The site on CutA, the divalent-cation tolerance protein from an FCB group bacterium, posed a problem of mixed chemistry. Carboxylates, which are costly to strip of water, lay among aromatic rings, aliphatic side chains and exposed backbone, and a binder had to accommodate them all on one surface. All structures and binding outcomes here are computational predictions, not measurements, and would need experimental testing.

The target sequence was: MSETGVHLVYSTTASEEEAAGIARVVVEERLAACANIIPTIRSIYRWQNKVEDDHEALLFLKTQSDCVPALISRIQTLHTYELPDIIALPLERGYQPYLDWVIDNTGSP

The starting antibody Fv was: VH: QVQLVQSGAEVKKPGASVKVSCKASGYNTTKNYFHWVRQAPGQGLEWIGEFFPPIDLKNYNEKFKSKATMTVDTSTNTAYMELSSLRSEDTAVYYCASFRYQRGGPLTNYWGQGTLVTVSS VL: DIQMTQSPSSLSASVGDRVTITCSASSSVSIIYWYQQKPGKAPKLLIYDTHKLQSGVPSRFSGSGSGTDYTFTISSLQPEDIATYYCQQFSSSSATFGQGTKVEIK

This is the structural model for those sequences.
């Protein structure tokens, strides 16, 4: 359980436009309160016994803890990758009025 | 085996419209990007646009925004591109392509055979 | 509105020669694809993400570059490599092709 009731959800995408498209859907559906996008990141990782070095975009989402399972499922359906990285991090502390805003803007009103 | 099969050649008069189809057959095309590219006789490739259905992502080359309309029927795995207000300079071979971007693997891509659209008065 | 300029527009070389094609972008891009197209055929992707070979593409093909300047090389030209080659930038909202480079055998 997150101490704040708020999670940061992390995913990388093939492009900035994909990240933005996913972000719009999940924010409109109240599965996330907001999204932040880094248009270009350098990704270095092991794949089939090789170290790969390529470019992706990075998507951060903020949501309440209760929405995390649904958010993960929704991102998976919208993502072009067969095995997308969708990682949820519980937030220990934060500026409380902002955290309250995240909770107010996710889930059922 | 994945295939993209495009509709047959078309001959149109100036001012008419044409709708080119691109039927995908094969496994799991719902997470693919569809691209449209044209090539006028003796000319280079021109990118028209891309469509990624899961997020309704449509990007058009600015040159074609008022000319082309892309749609996808996911129930039949068929991409469409409609060209309106045809002019003689729209005479070209029109290609569809399907791209699947994957982390850690080669880019999966398939191309249709091309559709010749001839606009003549 | 990123324009891609290829050089040269055509070239003629002997079998076994090293062939180099350049592609310059009007502003910085992060991803370049390279295509081969033979007459009457759809384009064939050879190189994606600037330097990565597609599956089944011979190792004599390579790509490199960054920023605005990109290079495609055939280390030892073969008869089956006669084709027109295109670069394509792949940015966030557009994908622009260069004008093409026709490669012929002397």

Binder residues carry HC or LC, for heavy or light chain, and are numbered sequentially along each chain; residues without a chain label belong to the target.

In the first trial, HC F to P at position 52, HC R to H at position 103 and LC S to A at position 93 were expected to lower affinity sharply. HC F52 had packed on E18 and T80, and the LC S93 backbone had hydrogen-bonded to E17. HC R103 had bonded to T12, lain against Y45 and Y81, and formed salt bridges with E56 and D85, which a short, mostly neutral histidine would struggle to match. No reliable pose emerged, so the blame could not be divided.

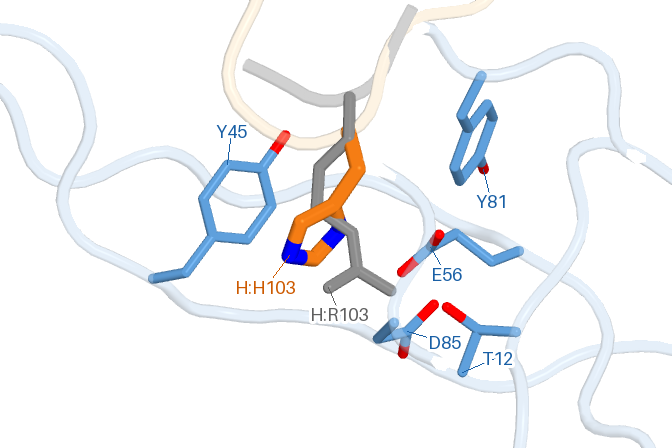
HC R to H at position 103 near T12, Y45, E56, Y81 and D85, with the old side chain gray, the new one orange and target residues blue. Dashes in these pictures mark polar contacts in a single prediction; the text goes by what most predictions agree on, which may be fewer bonds.

Consider next HC G to A at position 105, LC S to A at position 91 and LC S to L at position 92, which worsened predicted binding. LC S92 had packed on E16, whereas leucine only grazed E16 and E17, perhaps a poor match for these acids. Neither alanine changed the contacts appreciably.

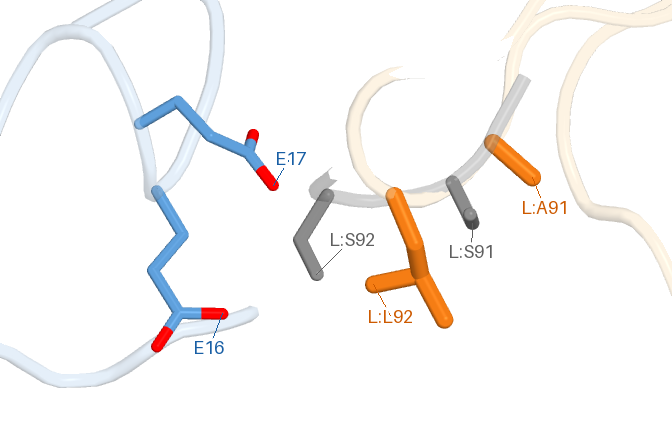
LC S to L at position 92 and S to A at position 91, with E16 and E17.

With HC N to S at position 59, HC R to I at position 100 and LC S to P at position 30, the binder was predicted to bind much worse. HC R100 had hydrogen-bonded to the T80 backbone and packed on E82; isoleucine, with no side-chain donor, did neither. HC R103 also lost its salt bridge to D85. The other replacements involved only marginal contacts, making the arginine the likeliest loss.

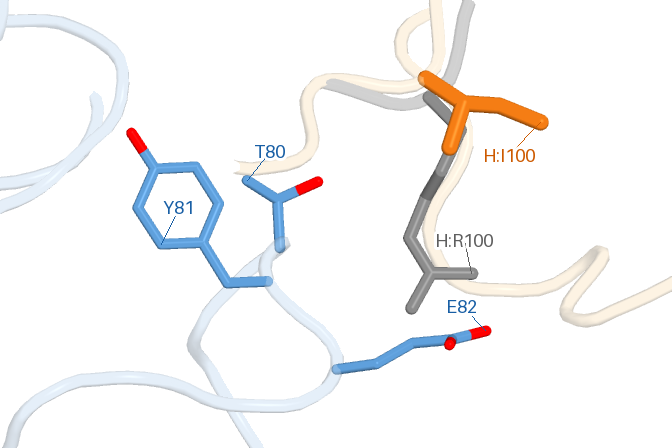
HC R to I at position 100, with T80, Y81 and E82.

HC L to E at position 57, HC Y to H at position 101 and LC K to I at position 52 seemed strongly unfavorable to computed binding. No dependable pose was found. The replacements put an acid where leucine had touched E17, shrank the ring that had packed on A14, T80 and Y81, and removed salt bridges to E52 and D54. Any of these could have hurt.

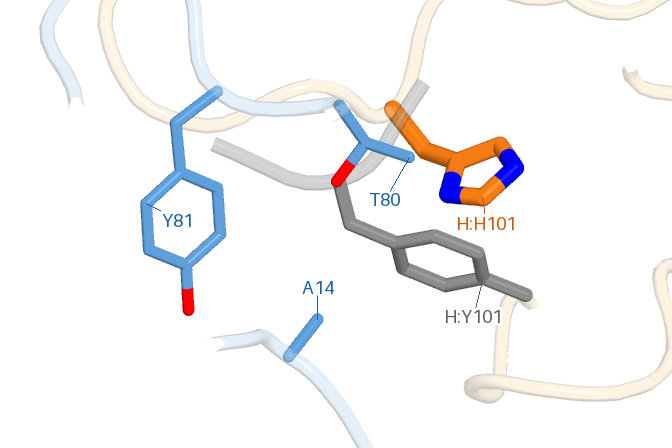
HC Y to H at position 101, with A14, T80 and Y81.

For the variant with HC F to I at position 52, I to L at position 55 and R to M at position 103, predicted affinity stayed about level. HC I52 only brushed T80, while HC L55 preserved the packing on E18, G21, I22 and L78. Methionine gave up the salt bridges but still lay against E56 and Y81, and HC Y33 gained a bond to S15. Apparently a charge at HC 103 was not indispensable. The starting design remained the running best.

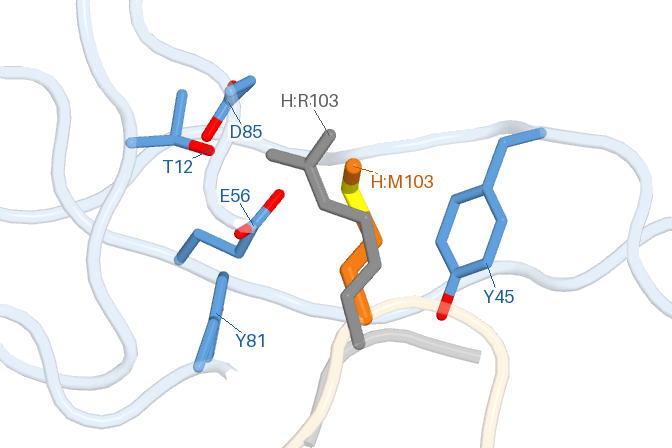
HC R to M at position 103, with T12, Y45, E56, Y81 and D85.

A mutant carrying HC P to R at position 54, HC R to K at position 103 and LC S to V at position 92 showed greatly diminished binding in the prediction. No credible pose remained. Keeping a positive charge at HC 103 was not enough in this company, which included a long cation where proline had packed on L78 and a branched side chain beside E16.

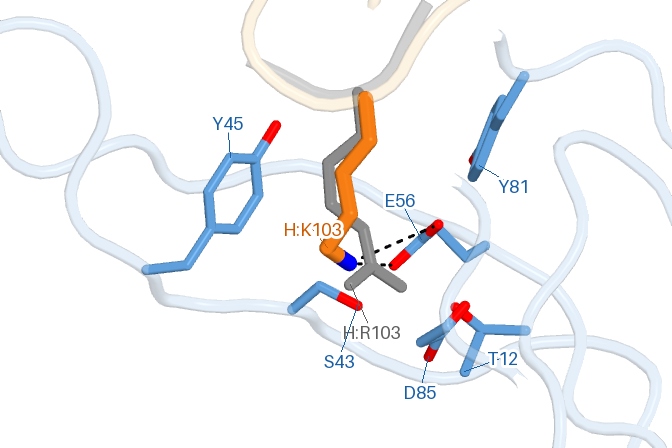
HC R to K at position 103, with T12, S43, Y45, E56, Y81 and D85.

HC F to Y at position 52, HC L to F at position 57 and LC S to N at position 92 were expected to leave affinity essentially intact. The tyrosine hydroxyl offered hydrogen bonds to the L78 and T80 backbone, but packing on E18 disappeared. HC F57 rested on E17 as leucine had, and LC N92 only skimmed E16 and E17. Gains and losses may have cancelled, and nothing was carried forward.

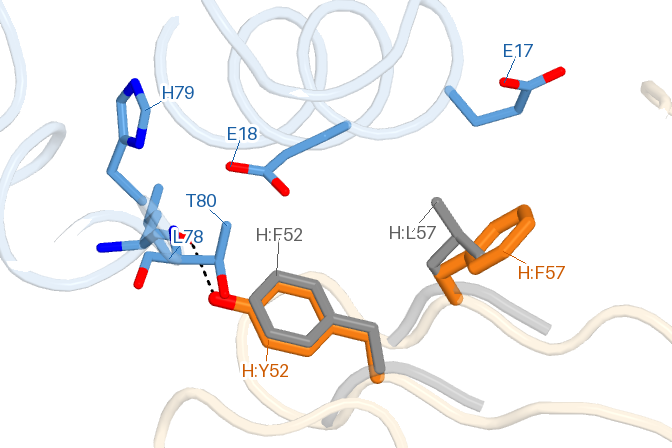
HC F to Y at position 52 and L to F at position 57, with E17, E18, L78, H79 and T80.

Then came HC Y to F at position 33, HC L to Y at position 57 and LC D to E at position 49, which left modelled binding much as it was. HC F33 kept T80 but lost the bond to E18, and HC Y57 still packed on E17. LC E49 escaped the aspartate's close approach to D54, though LC K52 lost its salt bridge there. With HC Y101 gaining a backbone bond to E82, this looked like another even trade and was not kept.

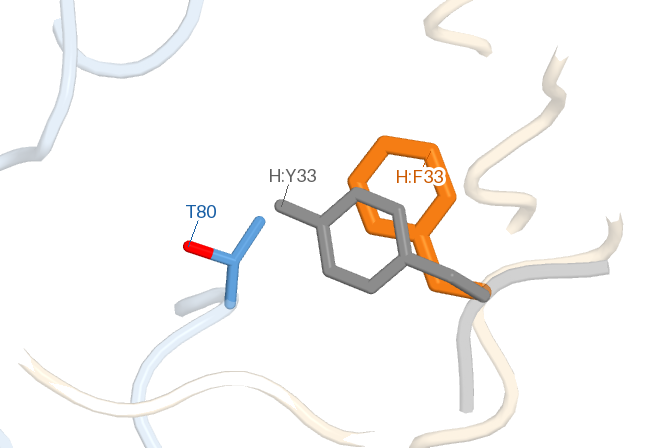
HC Y to F at position 33 beside T80, with the old binder laid onto the new pose.

Once HC I to N at position 55, HC G to F at position 104 and LC D to L at position 49 were made, the binder was predicted to bind far worse. It had no convincing pose. Asparagine plausibly suited the largely nonpolar patch of G21, I22 and L78 poorly, and a bulky ring may have disturbed the turn where glycine's backbone had bonded to Y45 and W47.

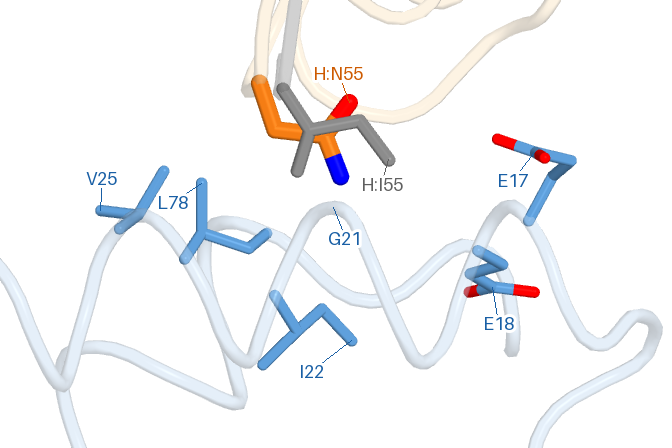
HC I to N at position 55, with E17, E18, G21, I22, V25 and L78.

HC F to I at position 52, HC R to F at position 103 and LC I to R at position 31 appeared favorable to predicted binding, and all were carried into the new running best. HC F103 traded the salt bridges for packing that now included W47 as well as Y45, E56, Y81 and D85, with backbone bonds to both tyrosines. An aromatic ring among aromatics was an attractive explanation, though not isolated. HC I52 made little contact, LC R31 grazed A14 and S15, and HC Y33 again picked up S15.

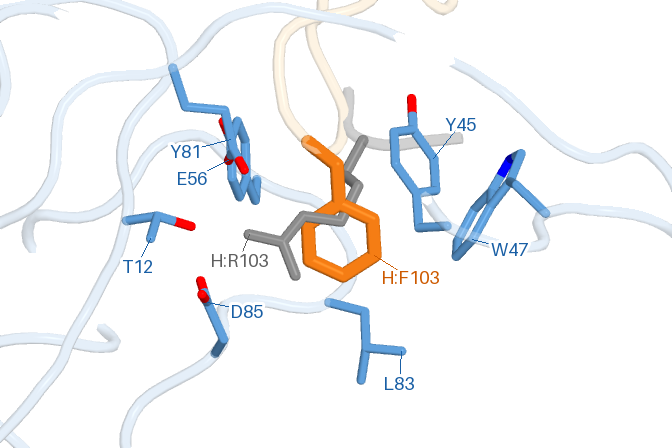
HC R to F at position 103, with T12, Y45, W47, E56, Y81, L83 and D85.

With HC L to I at position 57, HC Y to V at position 101 and LC D to N at position 49, computed affinity fell steeply relative to the running best. The pose could not be trusted. Valine was probably too small to cover A14 and Y81 as tyrosine had, and any benefit from neutralizing the charge near D54 was hidden.

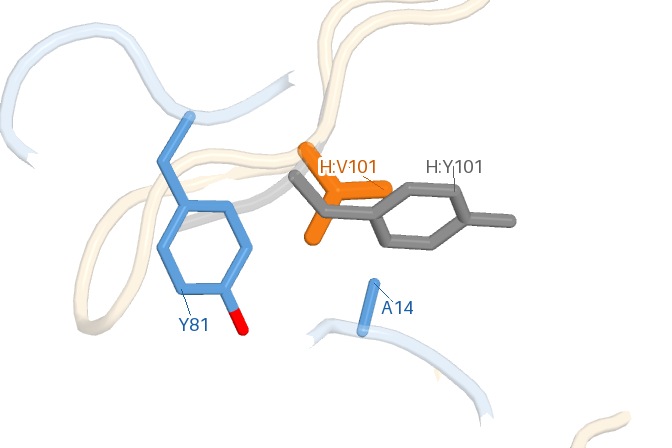
HC Y to V at position 101, with A14 and Y81.

The mutant combining HC Q to D at position 102, HC G to S at position 105 and LC S to G at position 92 had much weaker predicted binding. Glutamine had packed on W47, Y81 and L83 and bonded to the E82 and L83 backbone. The shorter aspartate lost W47 and L83 and brought its charge close to E82, while HC F103 lost its backbone bonds. HC S105 hardly touched the target, and a new backbone bond from LC G92 to E17 evidently did not compensate.

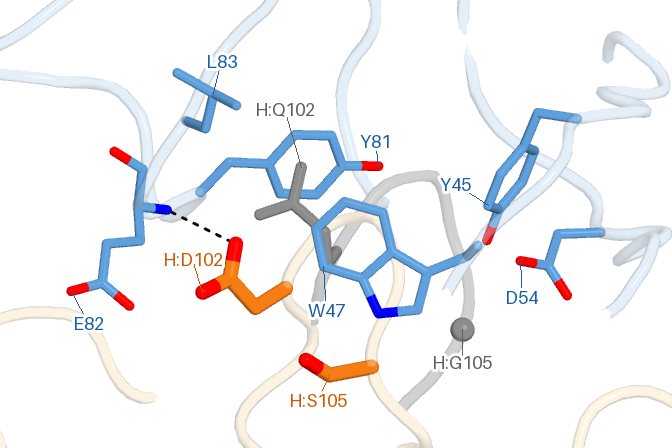
HC Q to D at position 102 and G to S at position 105, with Y45, W47, D54, Y81, E82 and L83.

HC I to V at position 52, I to N at position 55 and F to I at position 103 were expected to cut affinity severely. No reliable pose was obtained. HC I52 had contributed little contact, so suspicion fell on the polar asparagine facing I22 and L78, and on losing the ring against Y45, W47 and Y81.

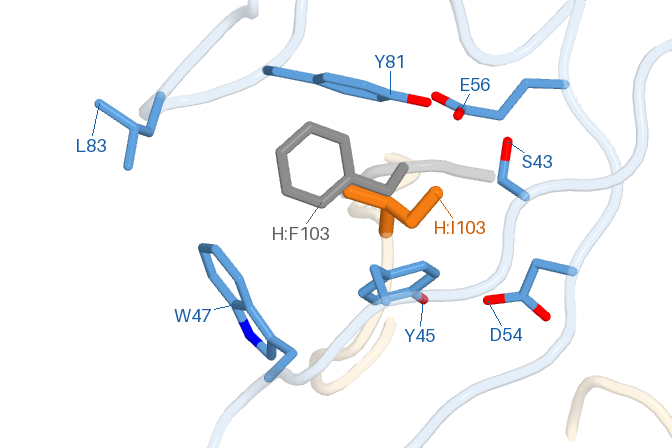
HC F to I at position 103, with S43, Y45, W47, D54, E56, Y81 and L83.

Take next HC F to L at position 103, G to E at position 104 and L to W at position 107, which greatly worsened modelled binding. Again the pose was uncertain. Besides removing the ring, the trial put an acid where glycine's backbone had bonded to Y81, and added bulk near W47 and E82. Crowding or repulsion was plausible but unproven.

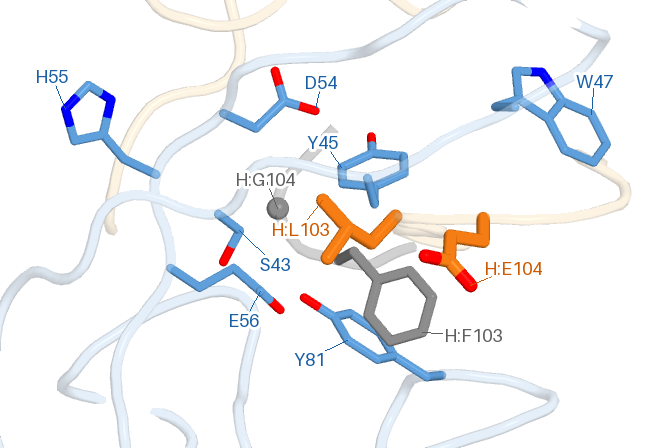
HC F to L at position 103 and G to E at position 104, with S43, Y45, W47, D54, H55, E56 and Y81.

Given HC L to P at position 57, LC R to K at position 31 and LC S to D at position 93, the binder was computed to bind much less well. No trustworthy pose resulted, and the modest contacts at stake did not readily explain why. Proline might have distorted the loop that packed on E17, or LC D93 might have been repelled by that same glutamate.

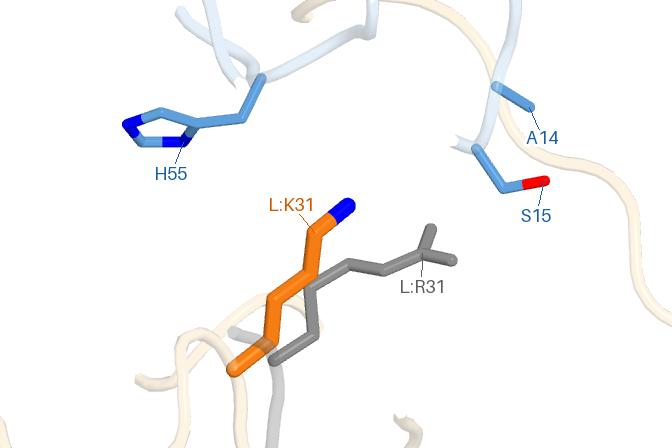
LC R to K at position 31, with A14, S15 and H55, the variant laid onto the earlier design's pose.

HC K to R at position 31, HC G to R at position 105 and LC S to Q at position 30 seemed to favor binding in the model, and together gave the new running best. HC R105 packed on W47 and formed a salt bridge with E52, where glycine had barely reached the target. Arginine suits such a spot, being both flat and charged. LC Q30 added a hydrogen bond to T40, while HC R31 kept lysine's bonds to the Q76, T77 and H79 backbone but not its packing on T80. The gain came despite lost backbone bonds from HC Q102 and F103 to Y45.

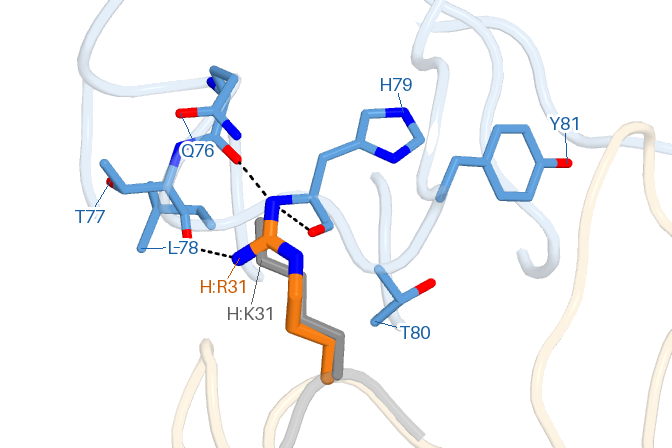
HC K to R at position 31, with Q76, T77, L78, H79, T80 and Y81.

For HC R to K at position 31, HC R to E at position 105 and LC D to S at position 49, predicted affinity dropped far below the running best. HC E105 bonded to Y45 but lost W47 and faced E52 with a like charge, the most obvious liability. Lysine lost T77 and regained T80. LC S49 exchanged a bond to H55 for one to D54, relieving a repulsion without rescuing the variant.

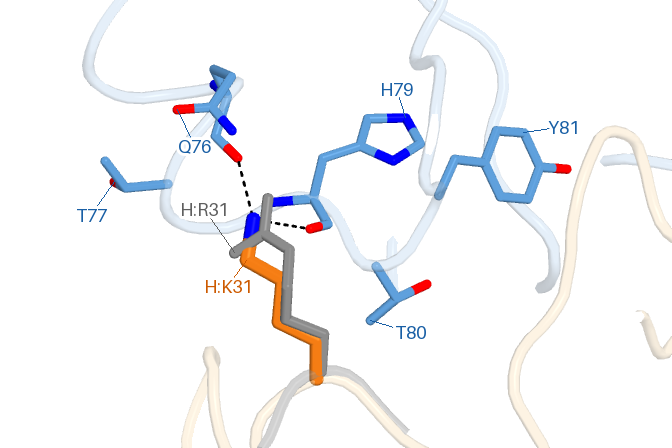
HC R to K at position 31, with Q76, T77, H79, T80 and Y81.

In the mutant with HC R to K at position 31, P to V at position 54 and F to T at position 99, computed binding was roughly preserved. Lysine again lost T77 but packed on H79 and T80. Valine kept L78 and lost T80, HC I55 slipped off I22, and neither residue at HC 99 made steady contact. The running best stood, and this tolerance of lysine suggested that the preceding drop had come from HC E105 or LC S49.

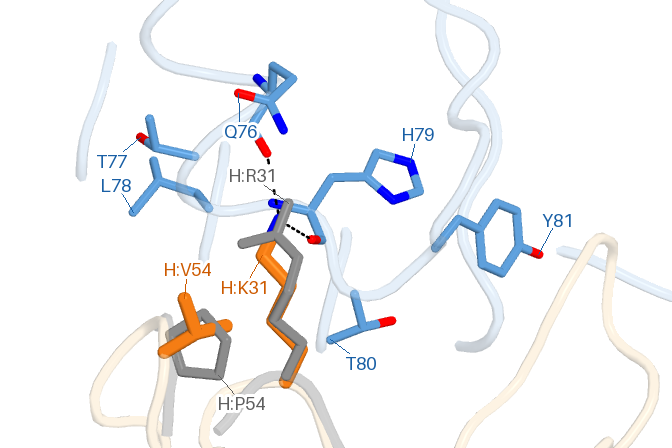
HC R to K at position 31 and P to V at position 54, with Q76, T77, L78, H79, T80 and Y81.

The overall best therefore carried HC R31, I52, F103 and R105 with LC Q30 and R31. It was predicted to bind better than the start, through an interface modelled with moderate confidence.

Its sequence was: VH: QVQLVQSGAEVKKPGASVKVSCKASGYNTTRNYFHWVRQAPGQGLEWIGEFIPPIDLKNYNEKFKSKATMTVDTSTNTAYMELSSLRSEDTAVYYCASFRYQFGRPLTNYWGQGTLVTVSS VL: DIQMTQSPSSLSASVGDRVTITCSASSSVQRIYWYQQKPGKAPKLLIYDTHKLQSGVPSRFSGSGSGTDYTFTISSLQPEDIATYYCQQFSSSSATFGQGTKVEIK

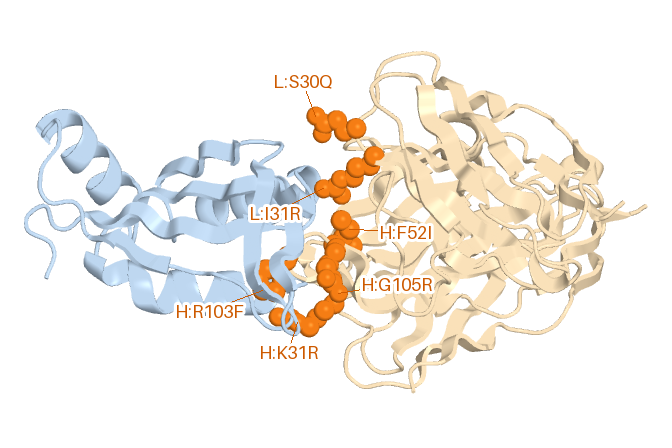
The whole final complex, with the target pale blue, the binder pale orange and side chains that differ from the start as orange spheres.

Although replacements were only tested in groups, the predictions favored a recognizable surface. HC 100 to 105 carried much of it: arginine at 100 for the T80 backbone, tyrosine at 101 against A14 and Y81, glutamine at 102 for the E82 and L83 backbone, phenylalanine at 103 against Y45 and W47, glycine at 104, and arginine at 105 for W47 and E52. Along the helices, they favored a basic donor at HC 31, tyrosine at HC 33 for S15 and E18, compact nonpolar side chains at HC 54 and 55 against L78, and leucine or an aromatic at HC 57. LC Q30 and K52 supplied polar contacts to T40 and D54.

The changes to avoid, on the same computed evidence, were new acids facing E17, E52 or E82, asparagine at HC 55, smaller side chains at HC 100 and 101, bulk at HC 104, and isoleucine or leucine in place of the ring at HC 103.